# Reading a nanobody interface on MsrA, one mutation at a time

The target is peptide methionine sulfoxide reductase MsrA from Archaea, an enzyme that returns oxidised methionine to its normal form. The binder is a nanobody, a single antibody domain that mostly grips through three loops, CDR1, CDR2 and CDR3. Residues are numbered sequentially along each chain shown.

Target sequence: MERAVFGGGCFWCVEGAFKQLKGVHSALPGYAGGEDPSPTYESVCRGKTGHAEVVEVMFDAEEISYSTLLEVFFTVHDPTQLNRQGNDIGTQYRSAIYTTSPSQDETAREISKQMQAYWKQPIVTEIAPLSNYHEAEPYHHDYYARNPNQGYCMAVVGPKLRKVRQKHAHLYRQ

Starting nanobody: QVQLQESGGGLVQAGGSLRLSCAASGSVFGIKAMGWYRQAPGKQREFVAISLTRGTFYAGSVKGRFTISRDNAKNTVYLQMNSLEPEDTAVYYCNVFIGYRDYWGQGTQVTVSA

Structure prediction before any mutation:
């Protein structure tokens, strides 16, 4: 199992994008990239921890490549929005790829450069080694699957996931 | 620890208008969204409208007839309901979304007569 960590705004959106991919064992909401050793949702939300909302993806590299995960990542969110994602404003919602190997770092930079062709504005995704990862509170796990008719889920999460499923249909479990 | 005070419901004839309001108080730091749901007799609660930090989103059945707005200084959300139809009859619930959790008002009855 290989480990990938992505921030792309609300971690429910990012979790939903990865959770049902063939070759993905788990997708768990978390916090990473800041200095605070004991983040909570509340402290991260106040903007003082330096952490981003992220999803930890455990995947079988023989079933799905890191490059394919990056394509899904760039589909689920707008990587050109500095310190926000749509209606979610704050450094915790920044676009980020936290790498777990030099090979991941190299691939992330290459794919990000290729993805620039799809965006008029510069991609501002942070690419850095993974640091200070913490799993988010259990309440956040699998939230969209349990609550698809919740208003934020309908307004924000659902549309993003429909876009990802349309573009990458062959990657998803039935 | 979040209190929601709803007002504005009532009885109105078809084609009429009502304005709902809902003020949030208590632990209201970091509201991500404020909105309205409704539940007609014998049906499940359904989404009506939501006001995000930027932008709004409406159920298809009310789009063009209902307008959601909010006053961030007062943590108050409004639903202007125009061109009301008997099918809009329901209990309308205020919703506040904070910390990835939903908080609900008691509901206010809206009845649209033919």
């Amino acid at each position: 199992m290989e480990r990938a960590v992505f921030g792309g705004g609300c971690f429910w959106c990012v979790e939903g994008a990865f959770k049902q991919l063939k070759g993905v064992h788990s997708a768990l909401p978390g916090y990473a990239g800041g200095e605070d050793p004991s983040p909570t949702y509340e402290s991260v939300c106040r903007g003082k921890t330096g952490h981003a909302e992220v999803v930890e993806v455990m995947f079988d590299a023989e079933e799905i490549s890191y490059s394919t995960l990056l394509e899904v990542f760039f589909t689920v969110h707008d990587p050109t929005q500095l310190n926000r994602q749509g209606n979610d404003i704050g450094t915790q919602y920044r676009s980020a790829i936290y790498t777990t190997s030099p090979s991941q770092d190299e691939t992330a930079r290459e794919i990000s450069k290729q993805m620039q062709a799809y965006w008029k504005q510069p991609i501002v995704t942070e690419i850095a080694p993974l640091s200070n990862y913490h799993e988010a509170e259990p309440y956040h796990h699998d939230y969209y699957a349990r609550n698809p008719n919740q208003g934020y889920c309908m307004a924000v999460v659902g549309p993003k996931l429909r876009k990802v499923r349309q573009k990458h249909a062959h990657l998803y479990r039935q | 620890q979040v209190q929601l005070q709803e007002s504005g419901g009532g009885l109105v004839q078809a084609g009429g208008s009502l304005r709902l309001s809902c003020a949030a108080s208590g632990s209201v730091f970091g509201i991500k969204a404020m909105g309205w749901y409704r539940q007609a007799p014998g049906k499940q609660r359904e989404f009506v409208a939501i006001s995000l930090t930027r932008g709004t989103f409406y159920a298809g059945s009310v789009k063009g007839r209902f307008t959601i707005s909010r006053d961030n200084a007062k943590n108050t959300v409004y639903l202007q309901m125009n061109s009301l139809e008997p099918e809009d009859t329901a209990v309308y619930y205020c919703n506040v979304f904070i910390g990835y959790r939903d908080y609900w008002g008691q509901g206010t009855q809206v009845t649209v007569s033919a």

The site combines helices and loops. Target W12, Y41, Y139, H140, Y143 and Y152 make it rich in aromatic rings. Around them lie the polar N87 and Q150, the acidic E42, E53 and D88, the basic R46 and R84, and a small, mostly hydrophobic patch at G151, M154, A155 and V156.

Every structure here is a computer model, and every effect on binding is a calculated estimate, not a laboratory result. Each mutant is compared with the reference, meaning the best design so far. The first reference is the starting nanobody.

## 1. F97Q/Y100V

What happens when two CDR3 aromatics are replaced together? In the reference, binder F97 packs against target W12, Q150 and Y152. Binder Y100 lies among C10, F11, W12, Y41 and H140, and hydrogen-bonds to E53.

Result: The predicted effect is strongly negative, and the reference stays. The model finds no reliable placement for the mutant, so no new contacts can be read. A likely reason is the loss of two aromatic rings from an aromatic-rich site, though the pair cannot be separated.

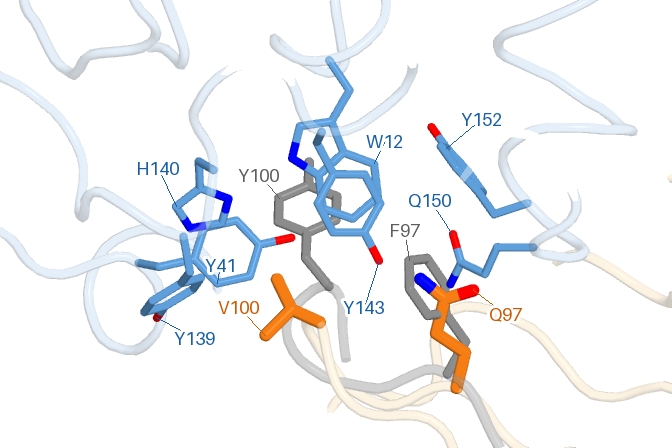
Close-up of F97Q/Y100V near target W12, Y41, H140, Q150 and Y152, with the old side chains gray, the new ones orange and the target's residues blue. Throughout, dashed lines are the polar contacts of just the one model drawn; the description keeps to bonds found in a majority of the models.

## 2. F57L/Y100N

Can CDR2 and CDR3 each give up an aromatic ring? Binder F57, in CDR2, packs on target M154 and A155. Binder Y100 has the aromatic contacts and the E53 hydrogen bond described above.

Result: Predicted binding is essentially unchanged, so the reference is kept. The binder settles into a shifted pose. L57 has only slight contact with target N87, A155 and V156, and N100 packs on Y139 alone. Binder F29 loses R46 and K32 loses its hydrogen bond to Y93, while framework residue Y37 now packs on G151 and M154. Perhaps the new contacts offset the lost ones.

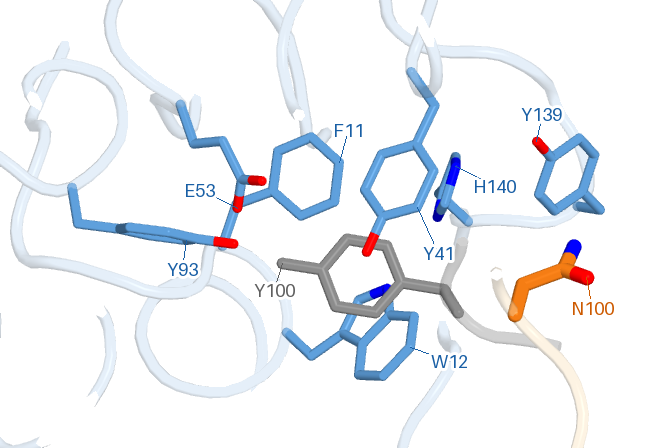
Close-up of Y100N, with target residues including W12, Y41, E53, Y139 and H140.

## 3. F97I/Y100F

What if position 100 keeps its ring but loses its hydroxyl, while position 97 becomes aliphatic? Binder Y100 uses both ring and hydrogen bond in the reference, and F97 packs on target W12, Q150 and Y152.

Result: The mutant ranks far worse, and the reference is retained. Again there is no dependable pose to examine. Phenylalanine cannot replace tyrosine's hydrogen bond to E53, and isoleucine has no aromatic ring. Either loss could contribute, and this mutant does not tell them apart.

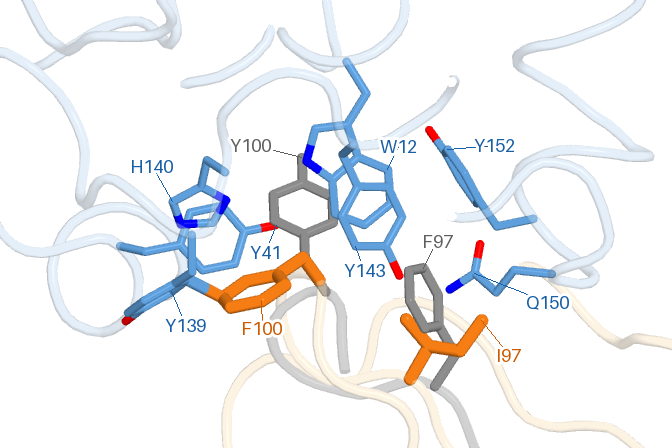
Close-up of F97I/Y100F, with target residues including W12, Y41, H140, Q150 and Y152.

## 4. I31L/G55S

Does a small polar side chain help in CDR2? Binder G55 only grazes target N87, while I31, in CDR1, has no lasting contact with the target.

Result: This mutant is expected to enhance affinity and becomes the new reference, carrying both mutations forward. S55 hydrogen-bonds to target N87 through both its backbone and its side chain. The neighbouring binder T53 also gains backbone and side-chain hydrogen bonds to N87. Serine's added polarity probably suits this asparagine; L31 still touches nothing steadily, so its share is unknown.

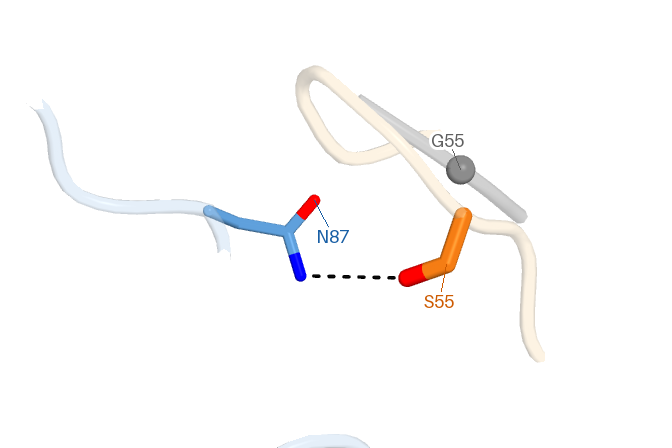
Close-up of G55S beside target N87.

## 5. Y58L/Y100R

Could a positive charge at position 100 make better use of the acidic E53? Binder Y100 packs among target C10, F11, W12, Y41 and H140, hydrogen-bonds to E53, and reaches Y139 through its backbone. Binder Y58, in CDR2, has no steady contact.

Result: There is a predicted loss, so neither mutation is kept. R100 does form a salt bridge with E53 and a hydrogen bond to Y41, and it still packs on C10, W12, Y41 and H140. The new charge pairing may not repay the lost aromatic ring, but the effect of Y58L is not isolated.

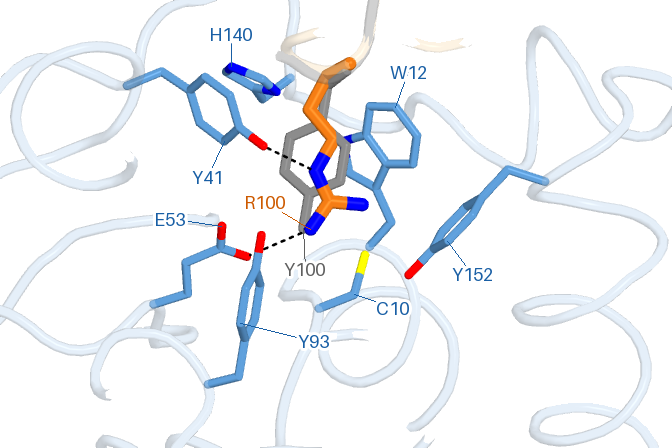
Close-up of Y100R, with target residues including W12, Y41, E53 and H140.

## 6. G30K/F57I

How do a lysine in CDR1 and a branched aliphatic residue in CDR2 fare together? Binder G30 has slight contact with target C45, close to R46. Binder F57 packs on M154 and A155.

Result: Predicted binding is much weaker, and the reference stands. The mutant yields no trustworthy pose. Lysine brings a positive charge near the target's own R46, which may be unfavourable, while F57I removes a ring. Their separate effects remain unknown.

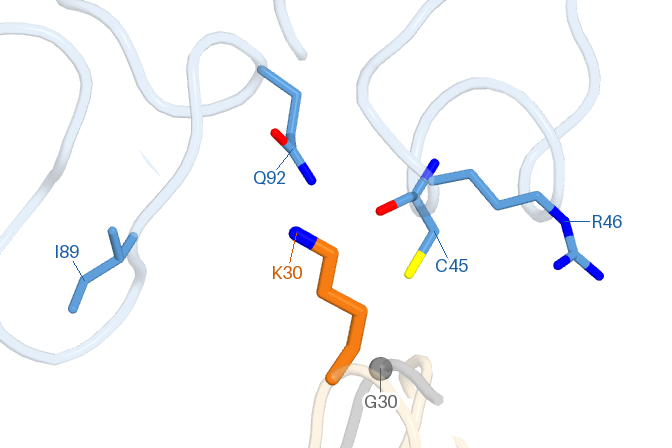
Close-up of G30K, with target residues including C45 and R46.

## 7. F57K/G99H

What if the CDR2 phenylalanine becomes charged while CDR3 gains a larger side chain? Binder F57 packs on target M154 and A155, and G99 lies lightly against Y41.

Result: The mutant ranks worse and is set aside. H99 now packs on target Y41, but K57 keeps only slight contact with A155 and loses M154. A charged lysine is probably a poor match for this hydrophobic pair, even with the added contact at Y41.

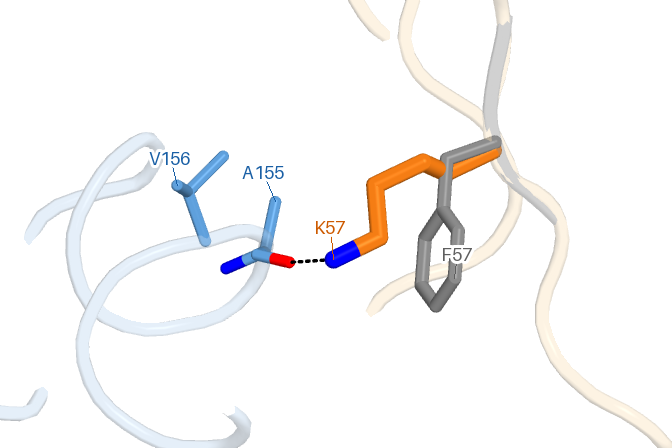
Close-up of F57K near target A155 and V156, with the old binder laid onto the new pose.

## 8. I50W

Is there room for a much larger side chain in the middle of the interface? Binder I50, in CDR2, packs on target G151.

Result: The predicted effect is strongly negative, and I50 remains in the reference. No firm placement emerges for the mutant. With only one mutation, the loss belongs to I50W itself. Tryptophan is far bulkier than isoleucine and may not fit here.

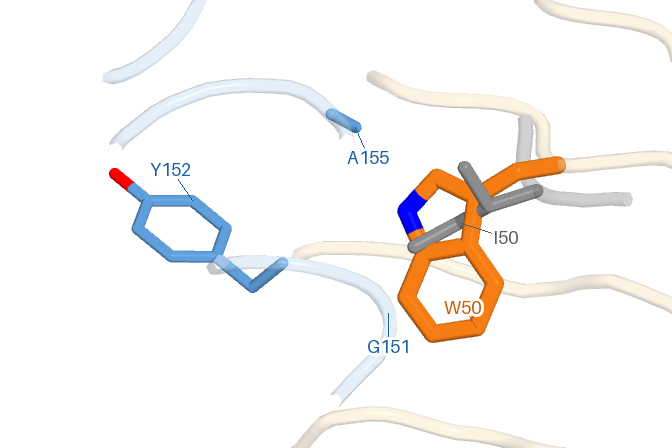
Close-up of I50W near target G151, Y152 and A155.

## 9. K32R/A33G

Can one positive side chain in CDR1 be improved by another? Binder K32 forms a salt bridge with target D88, hydrogen-bonds to Y93 and packs on Y152. Its neighbour A33 makes no steady contact.

Result: Predicted binding is stronger, and both mutations enter the new reference. R32 keeps the D88 salt bridge and the Y93 hydrogen bond, adds a hydrogen bond to Y152, and packs on Y93 as well as Y152. Nearby, the Y100 side chain gains a hydrogen bond to the backbone of target F11, and binder R101 moves its packing from Y139 to Y41. Arginine's larger polar head probably helps it serve several partners; the role of A33G is unresolved.

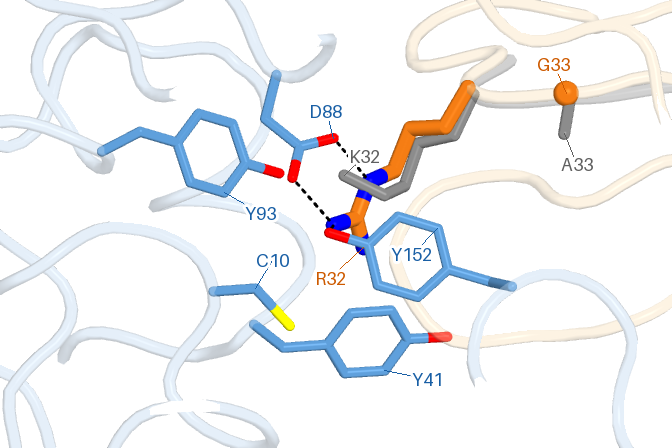
Close-up of K32R/A33G, with target residues including D88, Y93 and Y152.

## 10. F57L/D102Y

What does a tyrosine do in place of a CDR3 acid? Binder D102 hydrogen-bonds to target Q150 and packs on it. F57 again becomes leucine, giving up the ring that packs on M154 and A155.

Result: The mutant is expected to reduce affinity greatly, so the reference is unchanged. Yet L57 still packs on M154 and A155, and Y102 packs on Q150 while its side chain hydrogen-bonds to the backbone of Y152. Binder Y100 loses its hydrogen bond to the F11 backbone. These contacts do not account for so large a drop, and the two mutations cannot be separated.

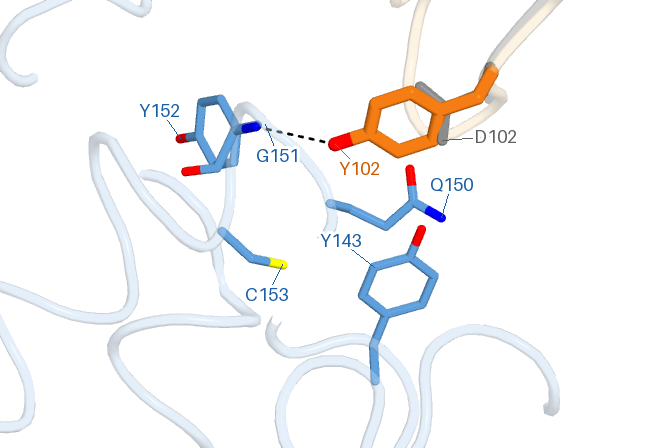
Close-up of D102Y, with target residues including Q150, G151 and Y152.

## 11. L52K/F57W

Does a larger aromatic ring suit position 57 when a lysine joins it in CDR2? Binder L52 packs on target N87, and F57 packs on M154 and A155.

Result: A large predicted loss follows, and neither mutation is adopted. The modelled pose is too uncertain to give contacts. L52K replaces a hydrophobic side chain with a charged one, while F57W adds bulk; either change might disturb the fit.

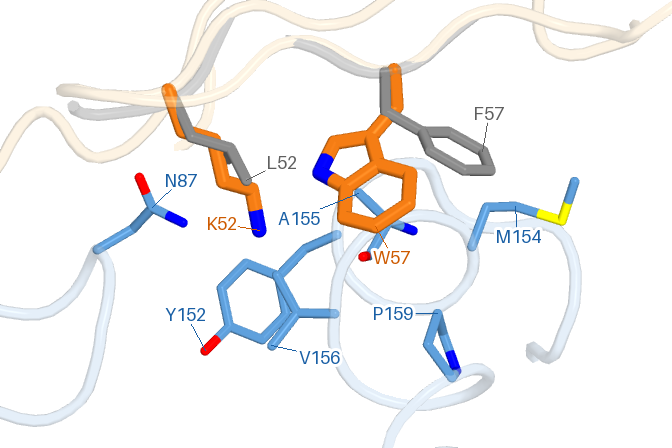
Close-up of L52K/F57W near target N87, M154, A155 and V156, with the mutant laid onto the earlier design's pose.

## 12. S55F/Y100W

Can two large aromatics improve on serine and tyrosine? Binder S55 hydrogen-bonds to target N87 through backbone and side chain. Binder Y100 packs on C10, F11, W12 and H140, and hydrogen-bonds to E53 and the backbone of F11.

Result: The mutant ranks far worse, and the reference holds. W100 keeps the E53 hydrogen bond and packs on more rings, including target Y41, Y93 and Y152. F55, however, only packs on N87 and A155, without hydrogen bonds, and binder R32 loses its contacts with Y152. Losing serine's polar link to N87 is a plausible cost, though the mutations act together.

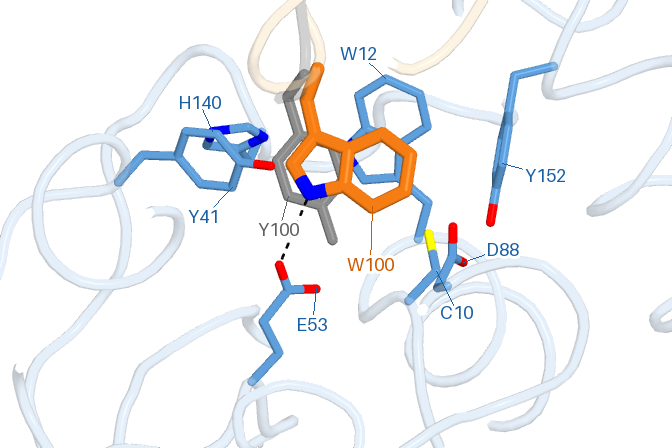
Close-up of Y100W, with target residues including W12, Y41, E53, H140 and Y152.

## 13. I50Q/R54H

Would less positive charge near target R84 help, alongside a polar residue at position 50? Binder R54, in CDR2, sits close to R84 with the same charge, but its backbone hydrogen-bonds to N87. Binder I50 lightly touches G151, Y152 and A155.

Result: Predicted binding is much weaker, and both original residues stay. No convincing pose is available. Glutamine is more polar than isoleucine and may suit this patch poorly; whether R54H helps or harms cannot be told from the pair.

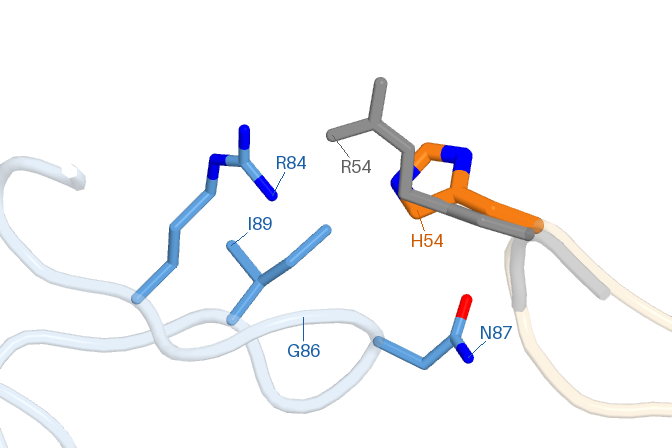
Close-up of R54H, with target residues including R84 and N87.

## 14. T53A

Is the threonine side chain needed beside target N87? Binder T53, in CDR2, hydrogen-bonds to N87 through its backbone, and its side chain hydrogen-bonds to both the backbone and side chain of N87.

Result: The predicted effect is positive, and T53A joins the reference. A53 keeps the backbone hydrogen bond and packs on N87. Elsewhere, binder R32 packs on target W12 and hydrogen-bonds to Y41, and F97 packs on Q150, while Y100 loses contact with C10 and F11. The gain belongs to this single mutation, but the mixed contacts do not clearly explain it. The smaller side chain may allow a better overall fit.

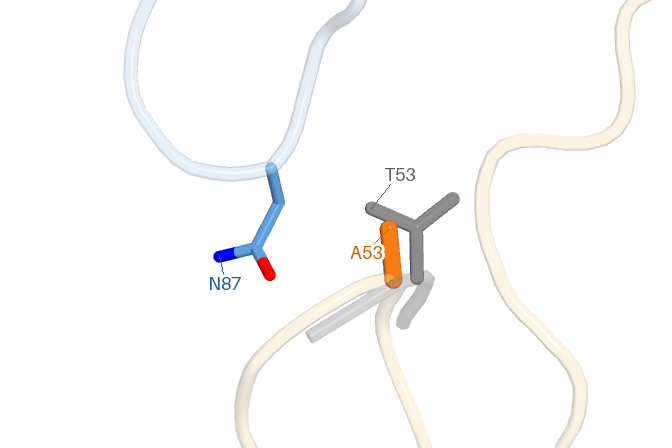
Close-up of T53A beside target N87.

## 15. F97L

Can a hydrophobic side chain without a ring do the work of F97? In CDR3, binder F97 packs on target W12, Q150 and Y152.

Result: There is a predicted loss, this time from one mutation alone, and F97 stays. L97 packs only on Y152, and binder R32 loses its packing on W12. Leucine is hydrophobic but not aromatic, which probably makes it a weaker partner for these rings.

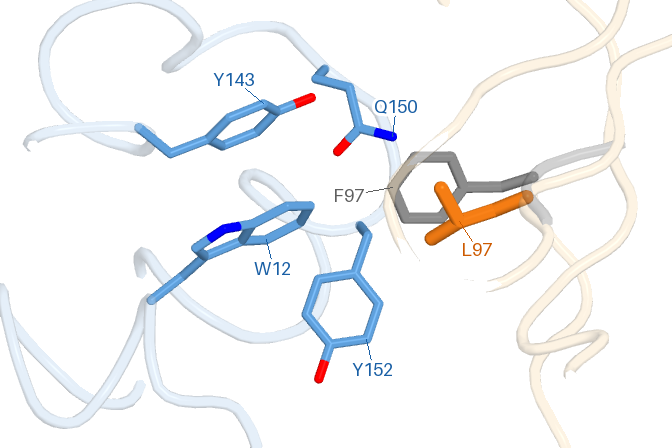
Close-up of F97L near target W12, Y143, Q150 and Y152.

## 16. G99D

What does a negative charge do at the CDR3 glycine? Binder G99 lightly touches target W12 and Y41.

Result: The mutant ranks far worse, and the glycine is kept. D99 makes only slight contact with Y41, E42 and C45. Binder R32 loses W12 and Y41, while Y100 regains packing on C10 and F11. Placing an acid beside the acidic E42 is a likely source of trouble.

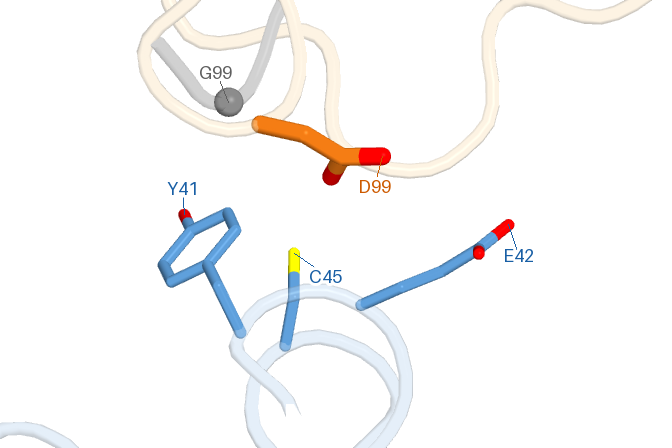
Close-up of G99D near target Y41, E42 and C45.

## 17. R32W/Y100K

Can the positive charge move from CDR1 to CDR3? Binder R32 pairs with target D88, hydrogen-bonds to Y41 and Y152, and packs on W12 and Y152. Binder Y100 packs on W12, Y41, Y139 and H140.

Result: The mutant is expected to reduce affinity greatly, so the reference remains. K100 forms a salt bridge with E53 and packs on C10, F11, W12, Y41 and H140. W32 still hydrogen-bonds to D88, but the salt bridge is gone, and the backbones of binder A53 and S55 lose their hydrogen bonds to N87. The new charge pair at E53 seems unable to offset these losses, although the two mutations are not separated.

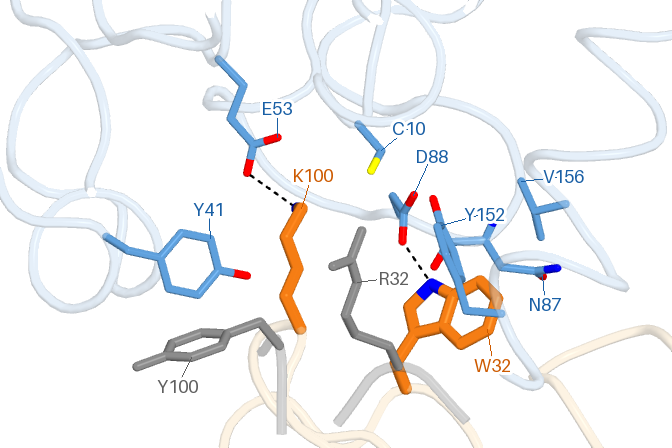
Close-up of R32W/Y100K, with target residues including Y41, E53, D88 and Y152.

## The best design

The best design carries I31L, K32R, A33G, T53A and G55S, and its predicted binding is far stronger than the starting nanobody's.

Final nanobody: QVQLQESGGGLVQAGGSLRLSCAASGSVFGLRGMGWYRQAPGKQREFVAISLARSTFYAGSVKGRFTISRDNAKNTVYLQMNSLEPEDTAVYYCNVFIGYRDYWGQGTQVTVSA

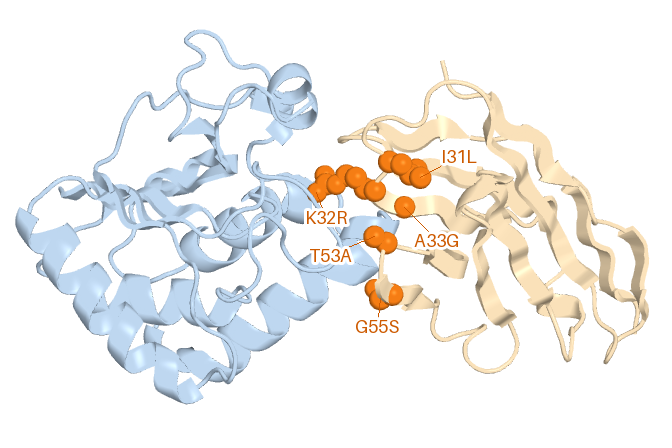
The whole final complex, with the target pale blue, the binder pale orange and the side chains that differ from the start shown as orange spheres.

## What this target wants from a binder

The predictions favor a positive side chain at binder position 32, facing target D88 and the nearby tyrosines. Arginine ranks better than lysine there, though it arrived with A33G. Position 97 favors phenylalanine: leucine alone is worse, and glutamine and isoleucine fail in company.

Tyrosine is the safest choice at position 100, where it offers both a ring and a polar group. Most replacements rank worse, but asparagine roughly breaks even in a shifted pose, and every one was tested with a second mutation.

Beside target N87, CDR2 favors a small residue at 53 and serine at 55. Alanine's benefit at 53 is isolated; serine's is not. Position 50 favors isoleucine, since tryptophan alone is costly and glutamine does badly in a pair. Phenylalanine at 57 remains the best-supported partner for M154 and A155, although leucine's results depend on its companion.

The clearest things to avoid are a bulky ring at 50 and an acid at 99, near target E42. Lysine at 30, 52 or 57 also looks unpromising, but only in paired tests. More generally, a new salt bridge or extra packing does not guarantee a predicted gain if it disturbs contacts elsewhere.